# Substitutions in an antibody Fv against a bacterial PIN domain-containing protein

The target was a bacterial PIN domain-containing protein: MQNVALIDSGPVVALFNTNDRFHKSTYKFIKSYKGSLFSSWPVVTEVVYLLSFSIDAQSDFLEWIERGSIQILDIQLEDLRYIKTRMKKYSDLSMDLADASLMCIAERQGIERIISIDSDFSIYKTLKGKFLQNLLKV

The starting Fv, with heavy (HC) and light (LC) chains each numbered sequentially, was: VH: EVTLKESGPALVKPTQTLTLTCTFSGFKYSKSIGEVGWIRQPPGKALEWLANIEDVDDKEYNPSLKNRLTISKDTSKNQVVLTMTNMDPVDTATYYCARWTIIYKIVWGQGTMVTVSS VL: DIQMTQSPSSLSASVGDRVTITCLASEDLGKKLAWYQQKPGKAPKLLIYAATYLQSGVPSRFSGSGSGTDYTLTISSLQPEDFATYYCQQLNGEPRTFGGGTKVEIK

Computed backbone of the complex, before any changes:
Amino acid sequence: MQNVALIDSGPVVALFNTNDRFHKSTYKFIKSYKGSLFSSWPVVTEVVYLLSFSIDAQSDFLEWIERGSIQILDIQLEDLRYIKTRMKKYSDLSMDLADASLMCIAERQGIERIISIDSDFSIYKTLKGKFLQNLLKV
Amino acid sequence: EVTLKESGPALVKPTQTLTLTCTFSGFKYSKSIGEVGWIRQPPGKALEWLANIEDVDDKEYNPSLKNRLTISKDTSKNQVVLTMTNMDPVDTATYYCARWTIIYKIVWGQGTMVTVSS
Amino acid sequence: DIQMTQSPSSLSASVGDRVTITCLASEDLGKKLAWYQQKPGKAPKLLIYAATYLQSGVPSRFSGSGSGTDYTLTISSLQPEDFATYYCQQLNGEPRTFGGGTKVEIK
């Protein structure tokens, strides 16, 4: 039984910004999703930045985490070797720390699924040469 | 701090149509991640969900009452309206509106008693 | 429709007793379940959300547990103000059905 997925900043921003063109589809997906969600502190920071137009949206997002909807995992100093290598490998796509942190967590936790709007996750490969399965169809 | 207040008639005659309005106050953000619904409770009986409308305009109805219910919203007035046709004495109940969000911010109105009798 | 079977329908208990109320769902809810307390003439008050999380301001003697189809509300040491009717509500599907309620009365 595999009800575990990573979630990228794009869907989270879409969920908490009703003016986002992906808001409705993301809301419907998250409302029906029954599994566990994982993300990273770099993603949390990026989401808070992208929601800077509304303190209420930022607060609702943080409360969503506080109420247990997403488990946020740390990145450790020893992960930086992996992260630097992946960001360099995918520099033509401008892989950022948030993206790289999710790939790091995927490797570390054995997570094979992701919720993302961004097509770049169809290009990023794990060290075993596999793609994460994107559960969100937009 | 969102608060909800139900309004409508306290007395309705059988066969008439009931119209209830839920008015929001204290709604401080333009972003919405939830839904507003209606629940009723006959005196001394269990809570019964009637309908909800999502902030993205999808509507859902209790299947046993679907042909009698209509829910709509007027965002300019911060209102959600429930209409229930062909009222009968068995529909006598306290009617509540409530808001549920995906982050489990759940708020109930105080309720309004509706009596259906001739 | 997701059917919610709540038991018992009523119980009598003394102050200090441990009280357990159960809700059985006809299908897996993914922990999308809330527990409410309702006193006569008042709207329901949220106690537990997402099956196990205590709502802010609710005493720690209240707890929720369960997963899948089986869910439980526990009051570890019943207090005088806890004599009320309790409801579960599933939030997994439409309609958002309630359990039948459990009336907790003083013995």

All structures were modeled, and the effects on binding are estimates that have not been tested by experiment.

## HC V56I

HC V56I was predicted to render the binder less potent than the starting design. In CDR-H2, the valine had rested against target K24. Isoleucine adds only a methylene group, yet the variant could not be placed reliably on the target, so its contacts offered no explanation. The starting design remained the current lead.

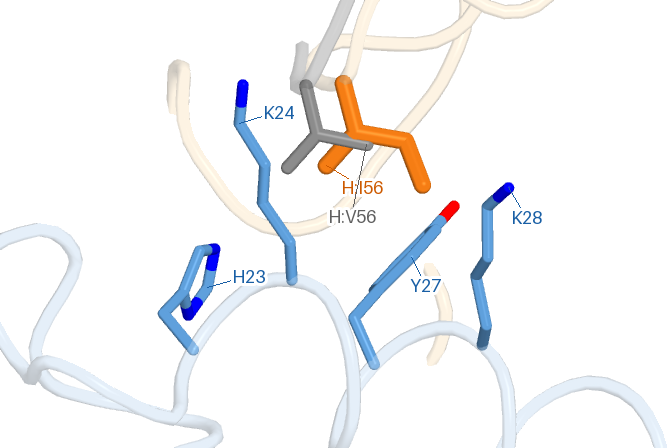
HC V56I beside target H23, K24, Y27 and K28, with the old side chain in gray, the new one in orange and target residues in blue. In every panel, a dashed line is a polar contact in that particular model; the text goes by what most predictions agree on, which may be fewer bonds.

## LC Y53D

Within CDR-L2, the LC Y53D change decreased the predicted affinity. The tyrosine had lain against target R67 and G68, whereas the aspartate variant had no dependable binding geometry. A carboxylate might seem a natural partner for arginine, but the broad aromatic surface was probably more useful here. Tyrosine was kept.

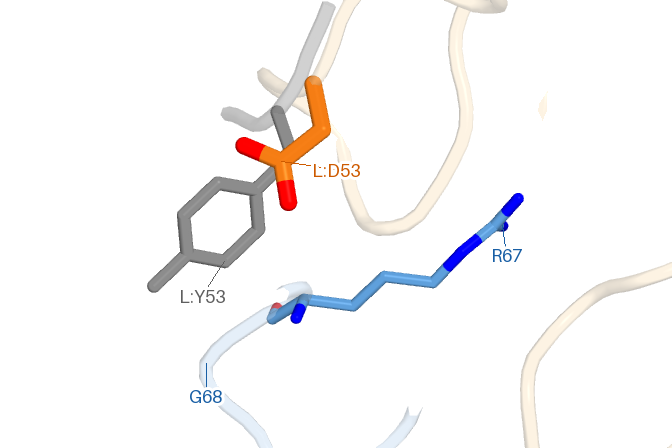
LC Y53D with target R67 and G68.

## HC I102Y

Versus the current lead, HC I102Y was expected to bind worse. This CDR-H3 isoleucine had packed against Y27, I30 and K31 on a target helix. With tyrosine, the arrangement of the complex became uncertain. The larger, more polar ring may have fitted poorly where a branched aliphatic group had sat, and the substitution was dropped.

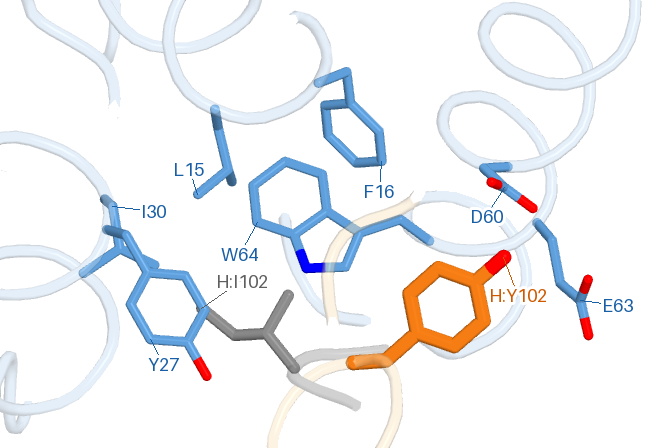
HC I102Y among target L15, F16, Y27, I30, D60, E63 and W64.

## HC Y104L

Due to HC Y104L, the modeled interaction was undermined. The CDR-H3 tyrosine had engaged target R67 through a backbone hydrogen bond, which leucine could in principle also make. No trustworthy pose emerged for the variant, leaving the loss unexplained. The current lead was unchanged.

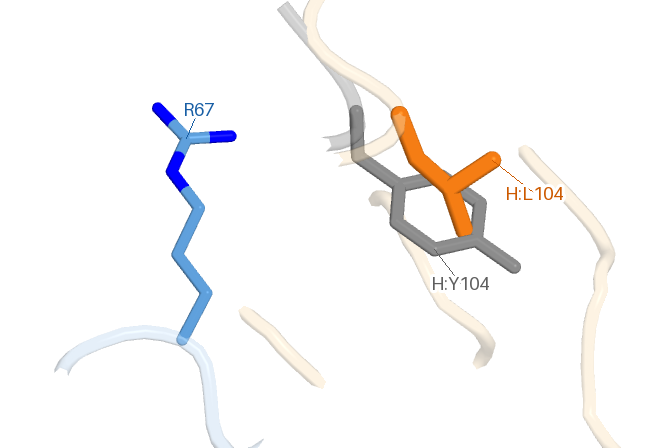
HC Y104L beside target R67.

## LC K32T

LC K32T probably rendered the binder less potent than the current lead, although this prediction carried some doubt. The CDR-L1 lysine had donated hydrogen bonds to the backbone of target K31 and Y33. Threonine may have been too short to reach those carbonyls, but the variant's placement was too uncertain to show this. Lysine stayed.

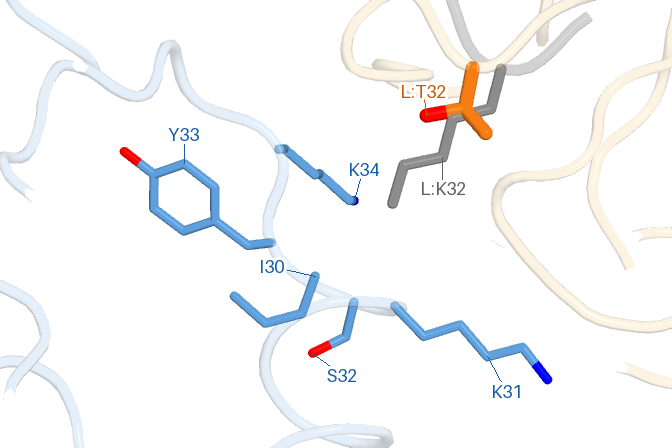
LC K32T alongside target I30, K31, S32, Y33 and K34.

## HC E60Y

Within CDR-H2, the HC E60Y change increased the computed affinity. The glutamate had made no persistent contact with the target, whereas tyrosine formed a hydrogen bond to target K28. Nearby, HC D58 ceased to pack against that lysine. The longer reach of tyrosine plausibly brought an idle position into the interface, and this design became the current lead.

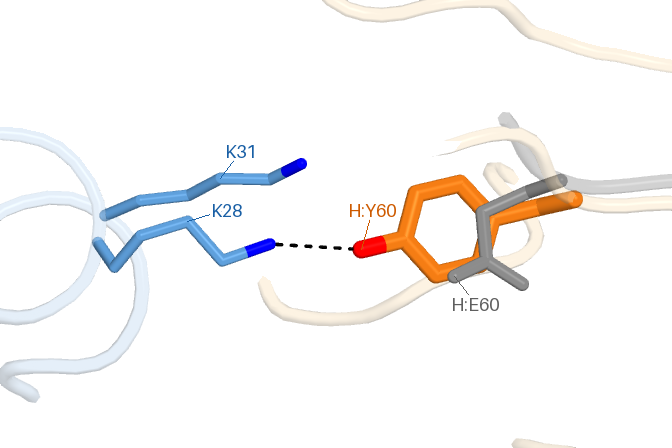
HC E60Y with target K28 and K31.

## HC I103A

Versus the current lead, HC I103A was predicted to bind better. In CDR-H3, the isoleucine had packed against target F16, D60 and W64 and made a backbone hydrogen bond to target R67. Alanine kept only the W64 contact and the hydrogen bond.

The surroundings also shifted. HC I33 gained contact with target L15, HC I102 exchanged target I30 for W64, and HC K105 lost its salt bridge to target D60. The smaller side chain may have let the loops settle more comfortably against the helices. HC E60Y/I103A was carried forward.

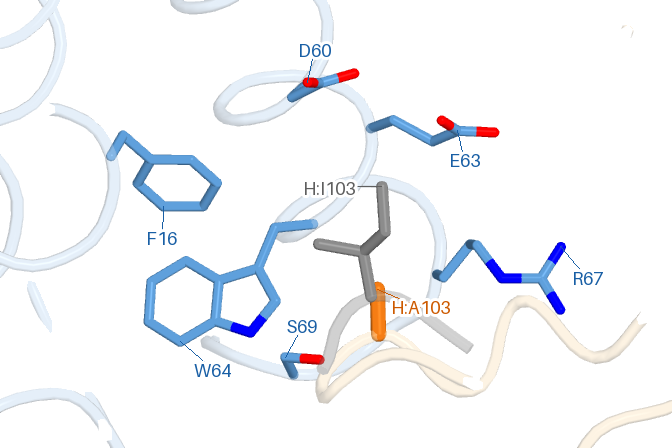
HC I103A among target F16, D60, E63, W64, R67 and S69.

## HC K105D

Due to HC K105D, the modeled interaction was reinforced. This CDR-H3 lysine had packed against target E63 and R67, forming a salt bridge with E63. Aspartate still touched R67 but placed a like charge near E63, while HC A103 gained packing against R67.

Trading a salt bridge for repulsion would ordinarily be costly, so the contacts did not fully explain the gain. Possibly a short acidic group suited the neighboring arginine better than lysine had. HC E60Y/I103A/K105D became the current lead.

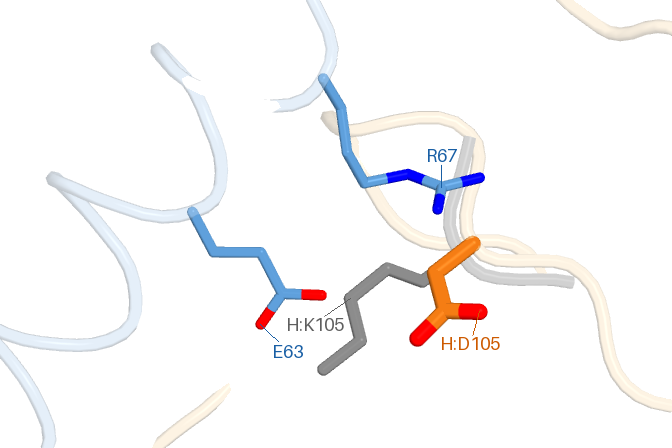
HC K105D with target E63 and R67.

## HC V56I

Tried again on the current lead, HC V56I was predicted to make the binder less potent. Valine had contacted target K24 and Y27, and isoleucine extended that packing to K28. The added contact brought no benefit, perhaps because extra bulk crowded a lysine already engaged by polar CDR-H2 residues. Valine was retained.

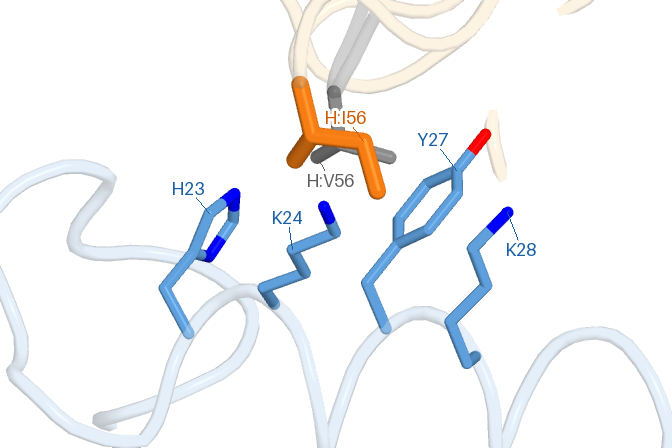
HC V56I near target H23, K24, Y27 and K28.

## HC I33T

Within CDR-H1, the HC I33T change did not appreciably alter the predicted affinity. Isoleucine had covered target L15, F16, H23 and Y27, while the smaller, more polar threonine touched only F16. The wider hydrophobic contact apparently contributed less than its extent suggested. The current lead kept isoleucine.

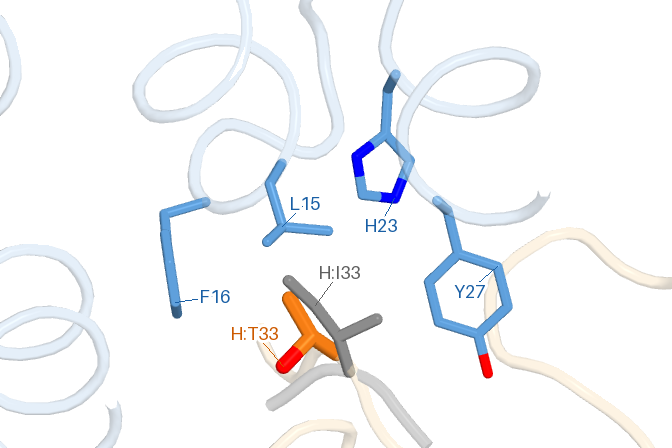
HC I33T with target L15, F16, H23 and Y27.

## HC D58Q

Versus the current lead, HC D58Q was computed to bind worse. The CDR-H2 aspartate had formed salt bridges with target K24 and K28, whereas glutamine merely leaned against K28. A neutral amide cannot offset the charge of these lysines, which likely accounted for the loss. Aspartate remained in place.

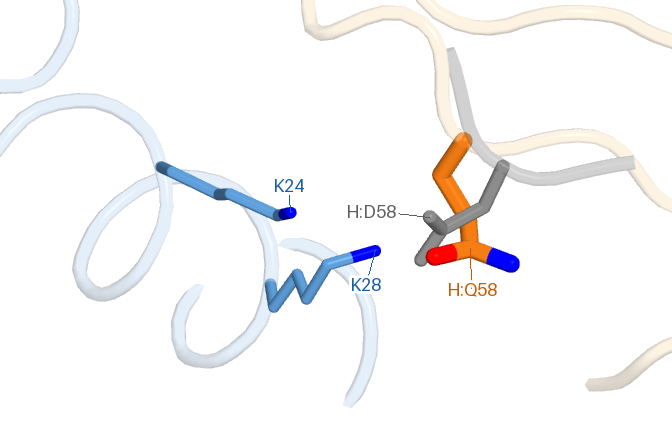
HC D58Q beside target K24 and K28.

## LC N92Y

With LC N92Y, the predicted interaction was essentially undisturbed. The CDR-L3 asparagine had only grazed target K34, and tyrosine packed against both target S32 and K34. Laying a ring on these polar residues may have buried too little hydrophobic surface to matter. The substitution was not adopted.

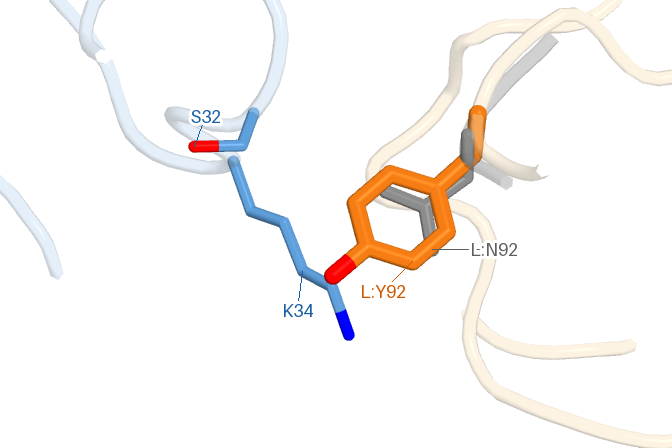
LC N92Y with target S32 and K34.

## HC A103F

HC A103F was expected to render the binder less potent than the current lead. Phenylalanine preserved the contact with target W64 and the backbone hydrogen bond to R67, and it reached target F16. However, alanine's packing against R67 disappeared, as did that of HC I33 against target H23. Both isoleucine and phenylalanine had now reached F16 yet fared worse than alanine, suggesting that bulk here hindered the fit of the surrounding loops. Alanine was kept.

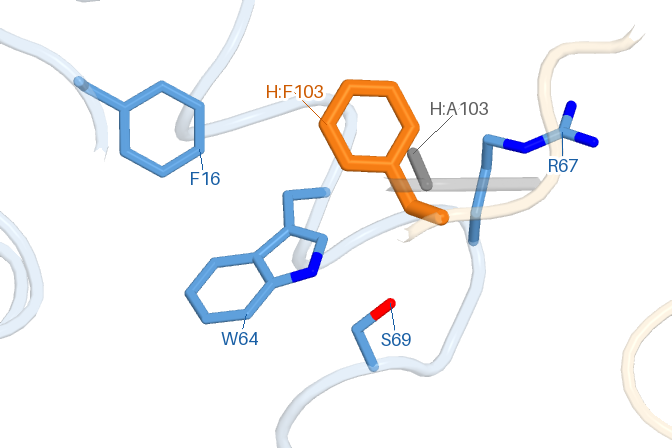
HC A103F among target F16, W64, R67 and S69.

## HC S32A

Within CDR-H1, the HC S32A change left the computed affinity about the same. Serine had brushed target D60, and alanine made similarly faint contact with target T18. Target H23 gained a hydrogen bond from HC D55 but lost its packing with HC I33. The serine hydroxyl appeared dispensable, and the current lead stood.

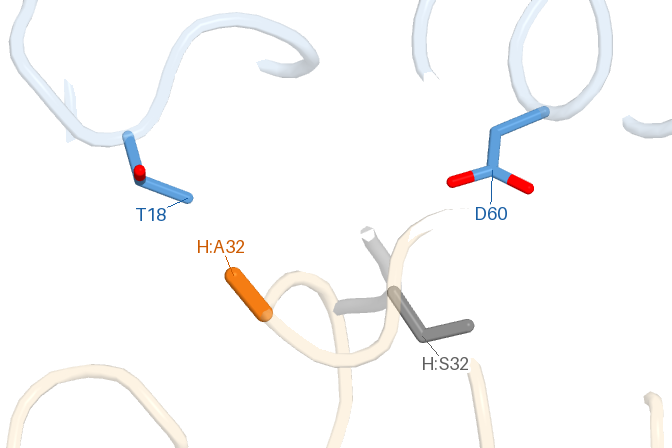
HC S32A with target T18 and D60.

## The final design

The best design overall was HC E60Y/I103A/K105D, which had a confidently modeled interface and was predicted to bind far better than the starting Fv.

Its sequence was: VH: EVTLKESGPALVKPTQTLTLTCTFSGFKYSKSIGEVGWIRQPPGKALEWLANIEDVDDKYYNPSLKNRLTISKDTSKNQVVLTMTNMDPVDTATYYCARWTIAYDIVWGQGTMVTVSS VL: DIQMTQSPSSLSASVGDRVTITCLASEDLGKKLAWYQQKPGKAPKLLIYAATYLQSGVPSRFSGSGSGTDYTLTISSLQPEDFATYYCQQLNGEPRTFGGGTKVEIK

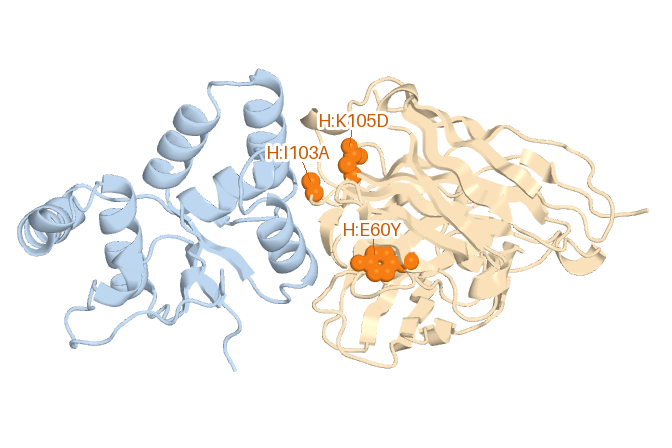
The whole final complex, with the target in pale blue, the binder in pale orange and the HC E60Y/I103A/K105D side chains as orange spheres.

## What the predictions favored

Along the target helix bearing K24, K28 and K31, the predictions favored acidic and hydrogen-bonding partners. HC D58 paired with K24 and K28, and HC Y60 hydrogen-bonded to K28. HC E35, HC E54 and LC E94 supplied further salt bridges, although they were never varied. Packing on this helix was better served by valine than isoleucine at HC 56, and by isoleucine than tyrosine at HC 102.

Around target W64 and R67, the preferred residues were a small alanine at HC 103, aspartate over lysine at HC 105, and tyrosines at HC 104 and LC 53. Lysine at LC 32, which reached the target backbone, was probably also worth keeping.

The models disfavored neutralizing HC D58, replacing HC Y104 with leucine or LC Y53 with aspartate, and adding bulk at HC 56, 102 or 103. They were indifferent to the substitutions tried at HC 32, HC 33 and LC 92. Wider contact alone was a poor guide to predicted affinity, which seemed to depend more on matching side-chain size and polarity to each site.